Client: The target is DUF6957 domain-containing protein, from Pseudomonas.
Target sequence: MYCQRLFEWNSKKSKQPTSSSPPLESHALDLEKTQEALIHIAQTRFPNKGFCIVQQWTIVRGIASDADLTKIHVHGHLSLFVFAEKVILDSRGRFDYGNWVRSAMAISFQDGFLFETKNTVYVLAGDGDEKSASLAAILSLYQ
Starting binder sequence: SERERRYIEKRKAELKAFLEEEGVDVPDSLIEFMAELMWRELGGSEDPEAILRFARKLHRFFEEDR

The two are predicted to dock like this:
Amino acid sequence: MYCQRLFEWNSKKSKQPTSSSPPLESHALDLEKTQEALIHIAQTRFPNKGFCIVQQWTIVRGIASDADLTKIHVHGHLSLFVFAEKVILDSRGRFDYGNWVRSAMAISFQDGFLFETKNTVYVLAGDGDEKSASLAAILSLYQ
Amino acid sequence: SERERRYIEKRKAELKAFLEEEGVDVPDSLIEFMAELMWRELGGSEDPEAILRFARKLHRFFEEDR
């Protein structure tokens, strides 16, 4: 389960202990170490590409004719998109913590959590969802 | 159809120029697919503002994240 609930990291951005119970401090440290692991994976697997760690994500499969899918695949794309309600960290500073994001069409999707587009690897953290929609319907969501 | 083909060829040229100005290198066959999408979604419209808006939409759809 690559997309285990990994991060409540954004809520505090604090690693220092509190006077609260030890379990809270342990969870904060675990989340920070998990985020560091995700950053390391993204940088190791995609060293020449920015990354964006997201939560509350939905993978959307674009339904299209076989002819259209063939054209998409010939160009190294997959008819897949990810929409996320919560950016945790964007390596290029394009999005602030808590922003939403809508990806471009995927070029790869590895290990169930590394969603690659031409310019960005979306690291899918925590739980998410999958749905399908026609390619035309998905296109209509882009401004 | 003949009208569809002429539309697609015209839009391909315009899309290629637009993407080159945006600094985006896209294969000709993907540009053709973009032009086909434009035909289907705009119904063959020749409105320059609608065409430009849709070209920007396609750029984000295939190449640029939000």
The structures and the effects on binding discussed here are all computed, reasonable guesses from a structure prediction model rather than measurements.
Step 1 makes two mutations in the starting design, Arg40Gln and Glu63Arg. Arg40, on the binder's second helix, forms a salt bridge with the target's Asp68. Glu63, near the end of the third helix, pairs with the target's Lys118, and its backbone hydrogen-bonds to Asn119. What happens?

Consultant: The double mutant is a far poorer predicted binder, so the starting design stays the baseline. The model finds no placement it trusts for either new side chain. A likely reason is charge: Gln40 cannot form the salt bridge with Asp68, and Arg63 brings a positive charge towards Lys118. The two changes come together, so neither can be blamed alone.

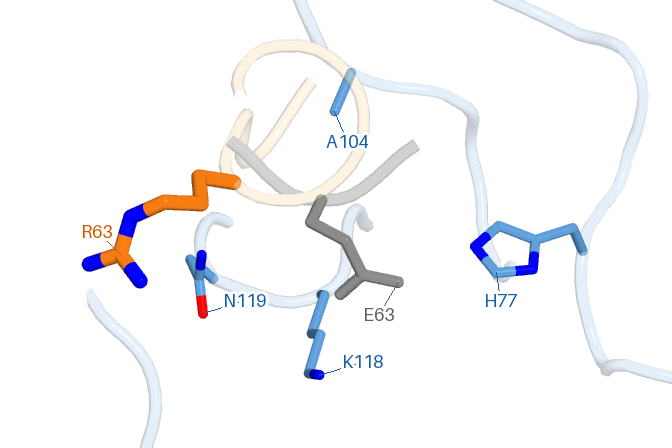
Close-up of Glu63Arg laid onto the earlier design's pose, with the old side chain gray, the new one orange and the target's His77, Ala104, Lys118 and Asn119 blue. The close-ups each come from a single predicted structure, whose polar contacts are dashed; the text follows the consensus of the predictions, so the two can differ.

Client: Step 2 is Glu64Phe, in the tail just after the third helix. Glu64 hydrogen-bonds to the target's Asn119. How does phenylalanine do there?

Consultant: It ranks worse in the prediction, and the baseline is unchanged. Phe64 only grazes Asn119. The neighbouring Asp65 also loses its salt bridge with the target's Arg94, its contact with Ser103 and its hydrogen bond to the backbone of Ala104. Phenylalanine's side chain cannot hydrogen-bond, which probably explains the loss at Asn119; the contacts don't show why Asp65 shifts as well.

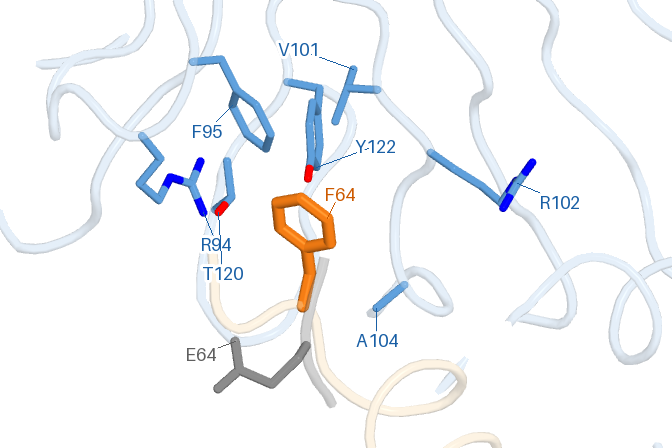
Close-up of Glu64Phe with the target's Arg94, Phe95, Val101, Arg102, Ala104, Thr120 and Tyr122.

Client: Step 3 is Phe61Tyr, on the third helix. Phe61 sits among the target's Phe81, Met105, Leu135, Ile138, Leu139 and Tyr142, and its backbone pairs with that of Met105. The mutation adds a single hydroxyl group. Does that matter?

Consultant: A great deal, according to the model: the mutant comes out far behind, and the baseline stays. No reliable placement emerges for Tyr61. The surroundings are mostly nonpolar, so the likely problem is a polar group with no good partner there.

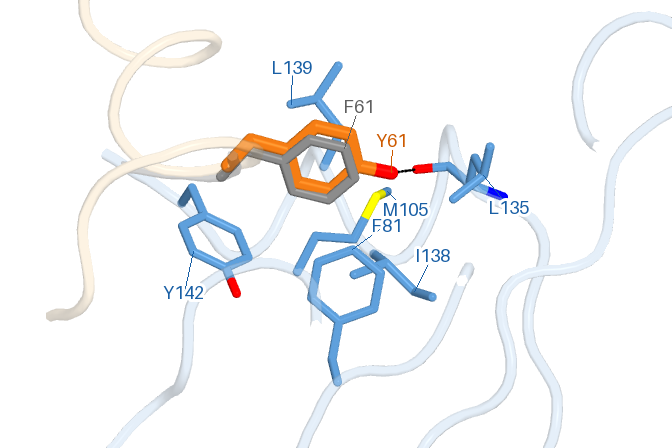
Close-up of Phe61Tyr with the target's Phe81, Met105, Leu135, Ile138, Leu139 and Tyr142.

Client: Step 4 is Arg60Tyr, one position earlier on the same helix. Arg60 lies against the target's Gln143. What does tyrosine do?

Consultant: It is predicted to be harmless, ranking about level with the baseline, and it is not carried forward. Tyr60 has only light contact with the target's Ala104 and Tyr142. Nearby, Lys57 loses its hydrogen bond to the backbone of Tyr142, and Leu58 loses its contact with Leu139. The contacts don't explain why these losses cost so little.

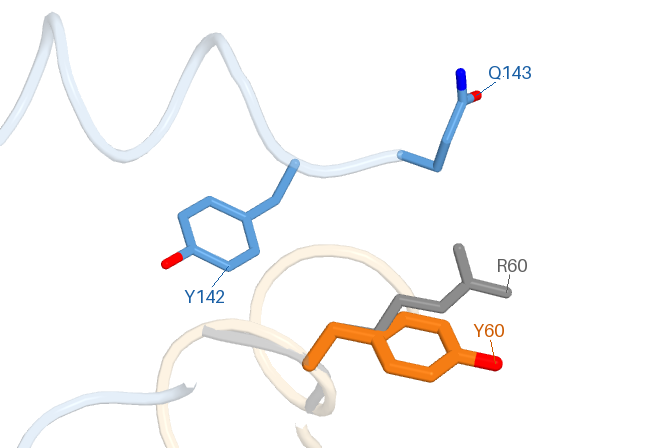
Close-up of Arg60Tyr with the target's Tyr142 and Gln143.

Client: Step 5 returns to position 61 with Phe61Gln. The baseline is still the starting design, so Phe61 has the same nonpolar neighbours as in step 3. How does glutamine fare?

Consultant: It is predicted to be very harmful, and the baseline holds. Again the model offers no placement it trusts. Glutamine is polar and lacks the aromatic ring, so it probably suits these greasy surroundings badly.

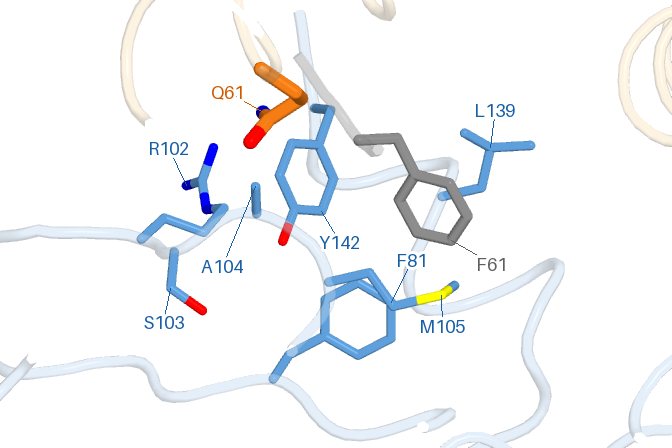
Close-up of Phe61Gln laid onto the earlier design's pose, with the target's Phe81, Arg102, Ser103, Ala104, Met105, Leu139 and Tyr142.

Client: Step 6 moves to the second helix with Leu30Tyr. Leu30 rests on the target's His75, and its backbone hydrogen-bonds to that residue. What does tyrosine change?

Consultant: The mutant is a far better predicted binder and becomes the new baseline. Tyr30 keeps both links to His75 and also reaches His77, touching it and hydrogen-bonding to it. Phe62 now touches His77 too. Some tail contacts disappear, including a hydrogen bond from Arg66 to the backbone of Trp100. The gain plausibly comes from tyrosine's larger aromatic ring and its hydroxyl, which let it engage both histidines.

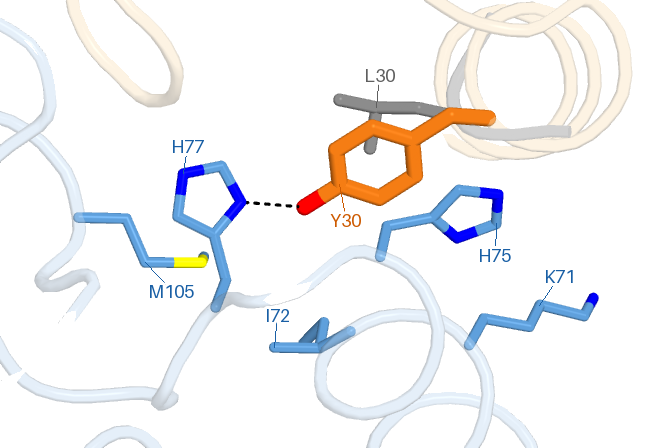
Close-up of Leu30Tyr with the target's Lys71, Ile72, His75, His77 and Met105.

Client: Step 7, made from the Tyr30 design, is Glu36Tyr, also on the second helix. Glu36 forms a salt bridge with the target's Lys71. Can tyrosine take its place?

Consultant: Not in the prediction, where it ranks far worse; the baseline remains the Tyr30 design. Tyr36 loses the link to Lys71 and makes only slight contact with Asp68. The probable reason is the lost negative charge, since tyrosine cannot form that salt bridge.

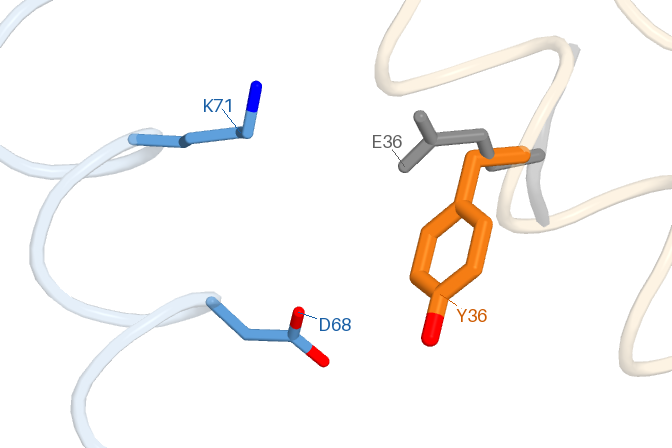
Close-up of Glu36Tyr with the target's Asp68 and Lys71.

Client: Step 8 is Phe61Met. Phe61 still has its six neighbours and its backbone pairing with Met105. Methionine is nonpolar but has no ring. What is the result?

Consultant: It ranks about the same as the baseline, so it is not adopted. Met61 keeps the backbone pairing and still touches the target's Phe81, Leu139 and Tyr142, though not Met105, Leu135 or Ile138. Elsewhere, Phe62 loses its contact with His77. Staying nonpolar is probably what makes methionine tolerable where tyrosine and glutamine are not.

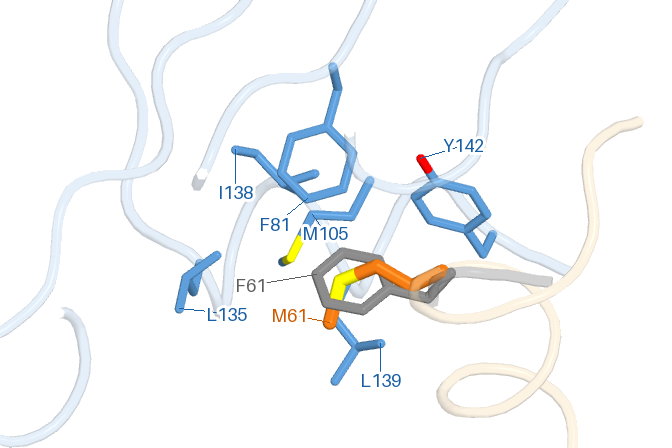
Close-up of Phe61Met with the target's Phe81, Met105, Leu135, Ile138, Leu139 and Tyr142.

Client: Step 9 is Lys57Met, on the third helix. Lys57 lies against the target's Leu139 and Tyr142, and its side chain hydrogen-bonds to the backbone of Tyr142. What comes of giving up that bond?

Consultant: The mutant comes out ahead in the prediction and becomes the baseline. Met57 touches Leu139, Ser140, Tyr142 and Gln143, and Arg60 now hydrogen-bonds to the backbone of Tyr142. An uncharged, flexible side chain probably suits the surface around Leu139 better than lysine does.

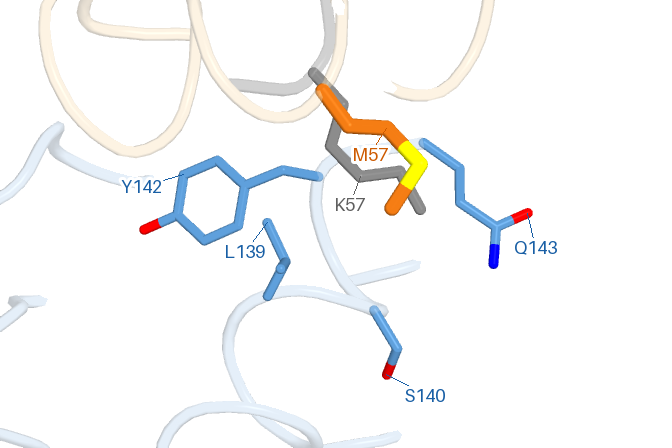
Close-up of Lys57Met with the target's Leu139, Ser140, Tyr142 and Gln143.

Client: Step 10, from the design with Tyr30 and Met57, is Glu63Asn. Glu63 has its salt bridge with the target's Lys118 and its backbone hydrogen bond to Asn119. What does asparagine do?

Consultant: Its effect is predicted to be neutral, and the baseline stays put. Asn63 keeps the backbone bond to Asn119 but loses the salt bridge, and Phe62 loses a backbone hydrogen bond to His77. The salt bridge with Lys118 therefore seems to contribute little, perhaps because it sits at the edge of the interface.

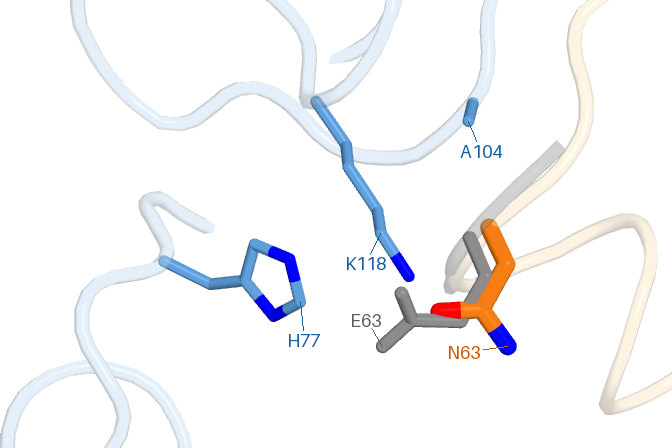
Close-up of Glu63Asn with the target's His77, Ala104 and Lys118.

Client: Step 11 is Glu41Arg, towards the end of the second helix. Glu41 has only slight contact with the target's Ala136. Does reversing the charge matter?

Consultant: It is predicted to be very harmful, and the baseline is kept. Yet Arg41 gains a hydrogen bond to the backbone of Ala136, so the listed contacts don't explain the result. It is a reminder that an extra hydrogen bond doesn't guarantee a better prediction.

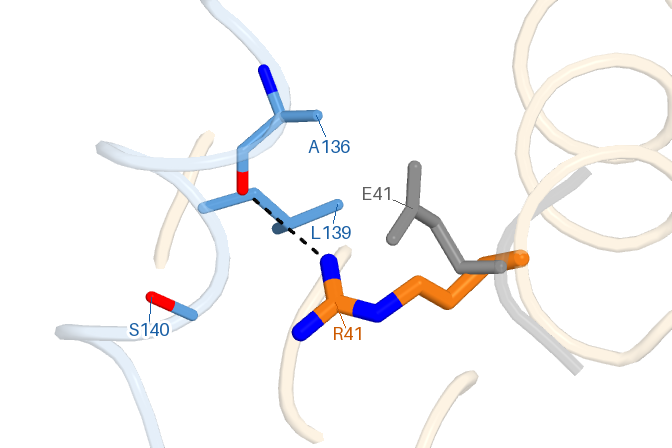
Close-up of Glu41Arg with the target's Ala136, Leu139 and Ser140.

Client: Step 12 pairs Leu58Ile with Phe62Glu, both on the third helix. Leu58 rests on the target's Leu139. Phe62 touches His77 and Met105, and its backbone hydrogen-bonds to His77. How does the pair do?

Consultant: It ranks far worse, leaving the baseline as it was. Neither new side chain gets a placement the model trusts. Putting a charged glutamate beside Met105 is a plausible cause, but the mutations are not separated here, so isoleucine's share is unknown.

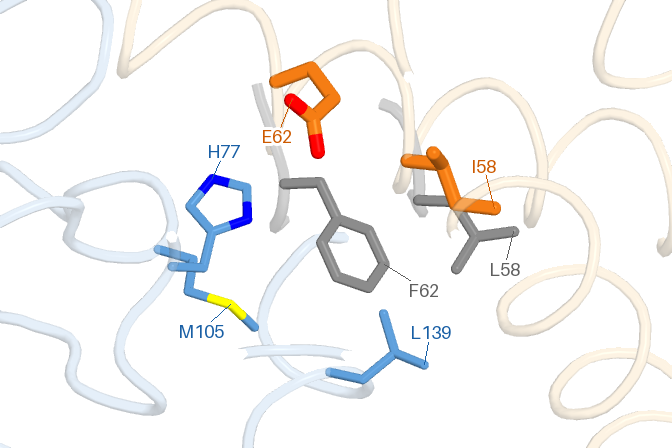
Close-up of Phe62Glu and Leu58Ile laid onto the earlier design's pose, with the target's His77, Met105 and Leu139.

Client: Step 13 is Tyr30His. Tyr30 touches the target's His75 and His77 and hydrogen-bonds to His77. Histidine is also aromatic and can hydrogen-bond. Is it a fair substitute?

Consultant: It is a poorer predicted binder, and Tyr30 stays in the baseline. His30 contacts His75 and hydrogen-bonds to it through both side chain and backbone, but no longer reaches His77. The smaller side chain is the likely reason.

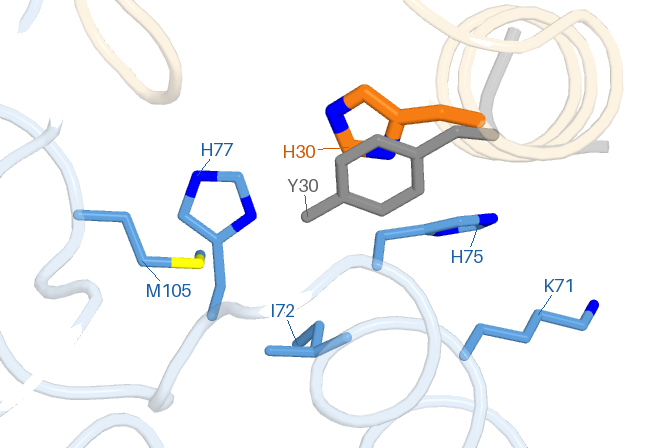
Close-up of Tyr30His with the target's Lys71, Ile72, His75, His77 and Met105.

Client: Step 14 is Phe54Tyr, near the start of the third helix. Phe54 lies against the target's Leu139. What does the added hydroxyl do?

Consultant: The mutant comes out behind in the prediction, so the baseline keeps Phe54. Tyr54 still touches Leu139, and the contacts don't explain the drop. One possibility is that the polar hydroxyl is unwelcome beside a nonpolar leucine.

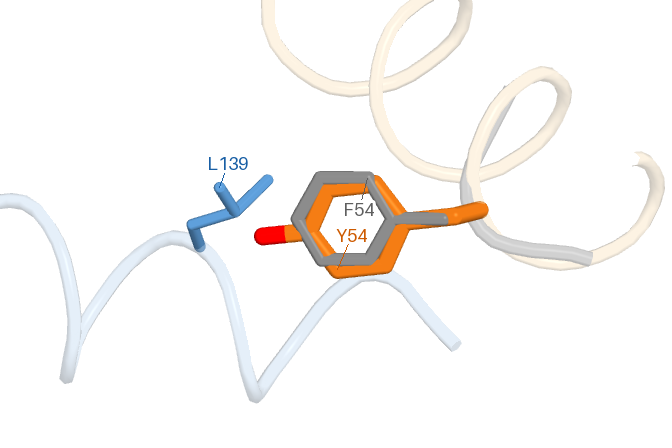
Close-up of Phe54Tyr with the target's Leu139.

Client: Step 15 combines Phe61Met with Glu63Phe. Phe61 has its usual nonpolar neighbours and its backbone pairing with Met105; Glu63 has the Lys118 salt bridge and the backbone bond to Asn119. What does the combination do?

Consultant: It ranks better and becomes the new baseline. Met61 keeps the backbone pairing and touches Phe81, Leu139 and Tyr142. Phe63 gives up both of Glu63's bonds for light contact with His77, Ala104 and Asn119. Phe61Met is neutral in step 8, which hints that Phe63 or the pairing matters, but that test predates Met57, and Glu63Phe is never tried alone.

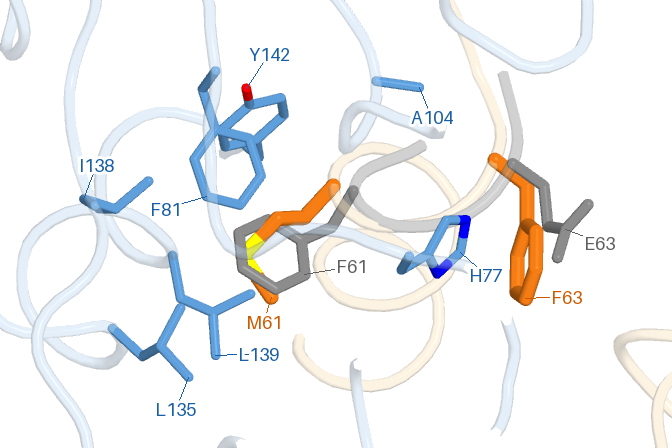
Close-up of Phe61Met and Glu63Phe with the target's His77, Phe81, Ala104, Leu135, Ile138, Leu139 and Tyr142.

Client: Step 16, from the design that now also has Met61 and Phe63, is Leu58Trp. Leu58 rests on the target's Leu139. Is a bigger nonpolar side chain any use?

Consultant: It is a far poorer predicted binder, and the baseline is unchanged. Trp58 still touches Leu139, but Tyr30 loses its contact with His77 and Arg60 its hydrogen bond to the backbone of Tyr142. Tryptophan is probably too bulky here, disturbing the contacts around it.

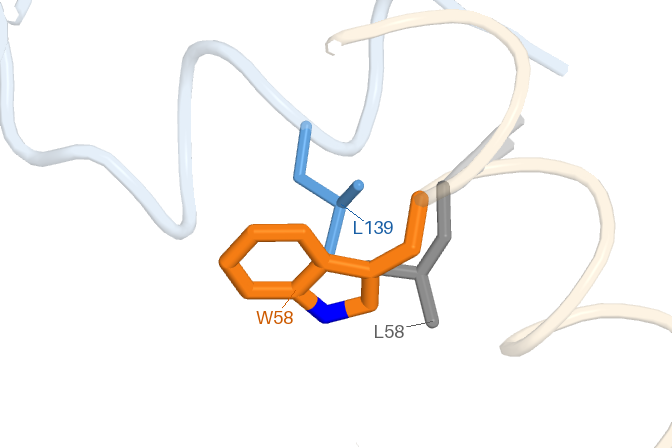
Close-up of Leu58Trp with the target's Leu139.

Client: Step 17 is Tyr30Phe, which removes only the hydroxyl. Tyr30 touches the target's His75 and His77, hydrogen-bonds to His77, and has a backbone hydrogen bond to His75. What is left without it?

Consultant: Phenylalanine ranks worse, so tyrosine stays. Phe30 still rests on His75, but its contact with His77 and both hydrogen bonds are gone. The ring alone is apparently not enough, and the hydroxyl probably earns its place through His77.

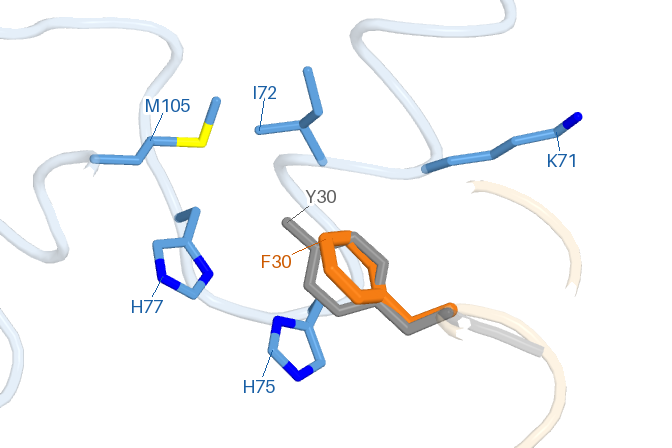
Close-up of Tyr30Phe with the target's Lys71, Ile72, His75, His77 and Met105.

Client: That is the last step. Which design is the overall best?

Consultant: The baseline from step 15, which carries Leu30Tyr, Lys57Met, Phe61Met and Glu63Phe and is a far better predicted binder than the starting design.
Final binder sequence: SERERRYIEKRKAELKAFLEEEGVDVPDSYIEFMAELMWRELGGSEDPEAILRFARMLHRMFFEDR

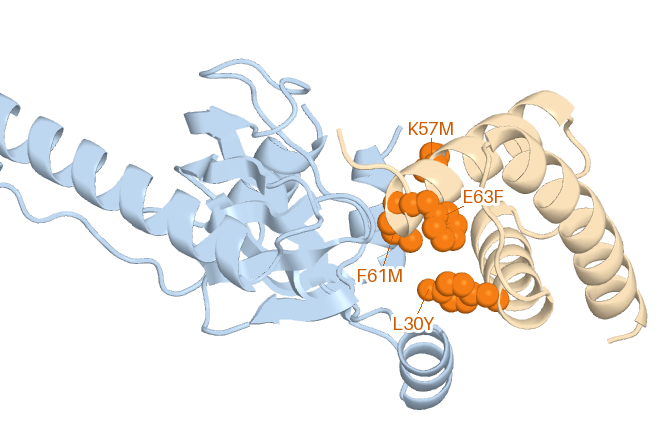
The whole final complex, with the target pale blue, the binder pale orange and the side chains that differ from the start shown as orange spheres.

Client: What does this target want from a binder?

Consultant: The predictions favor a nonpolar core on the third helix, flanked by polar and charged contacts. At position 61, phenylalanine or methionine suits the pocket around Phe81, Leu139 and Tyr142, while tyrosine and glutamine do not. Around Leu139, keep Phe54 and Leu58 and use methionine at 57; avoid tyrosine at 54 and tryptophan at 58. Phe62 is best left alone, though its only test is paired with a change at 58.

On the second helix, position 30 wants tyrosine, which is aromatic and can hydrogen-bond to His77; leucine, histidine and phenylalanine all rank lower. Glu36 should keep its negative charge for Lys71. Arg40 opposite Asp68 looks worth keeping, but it is tested only alongside Glu63Arg. Glu41 should not become arginine, for reasons the contacts don't reveal.

Position 63 is more forgiving: asparagine is neutral, and phenylalanine appears in the best design, though only together with Met61. Arginine there is doubtful, given Lys118 nearby. Position 60 tolerates tyrosine in the starting design. In the tail, avoid phenylalanine at 64; Asp65 and Arg66 make many of the modelled contacts but are never mutated, so their importance remains open.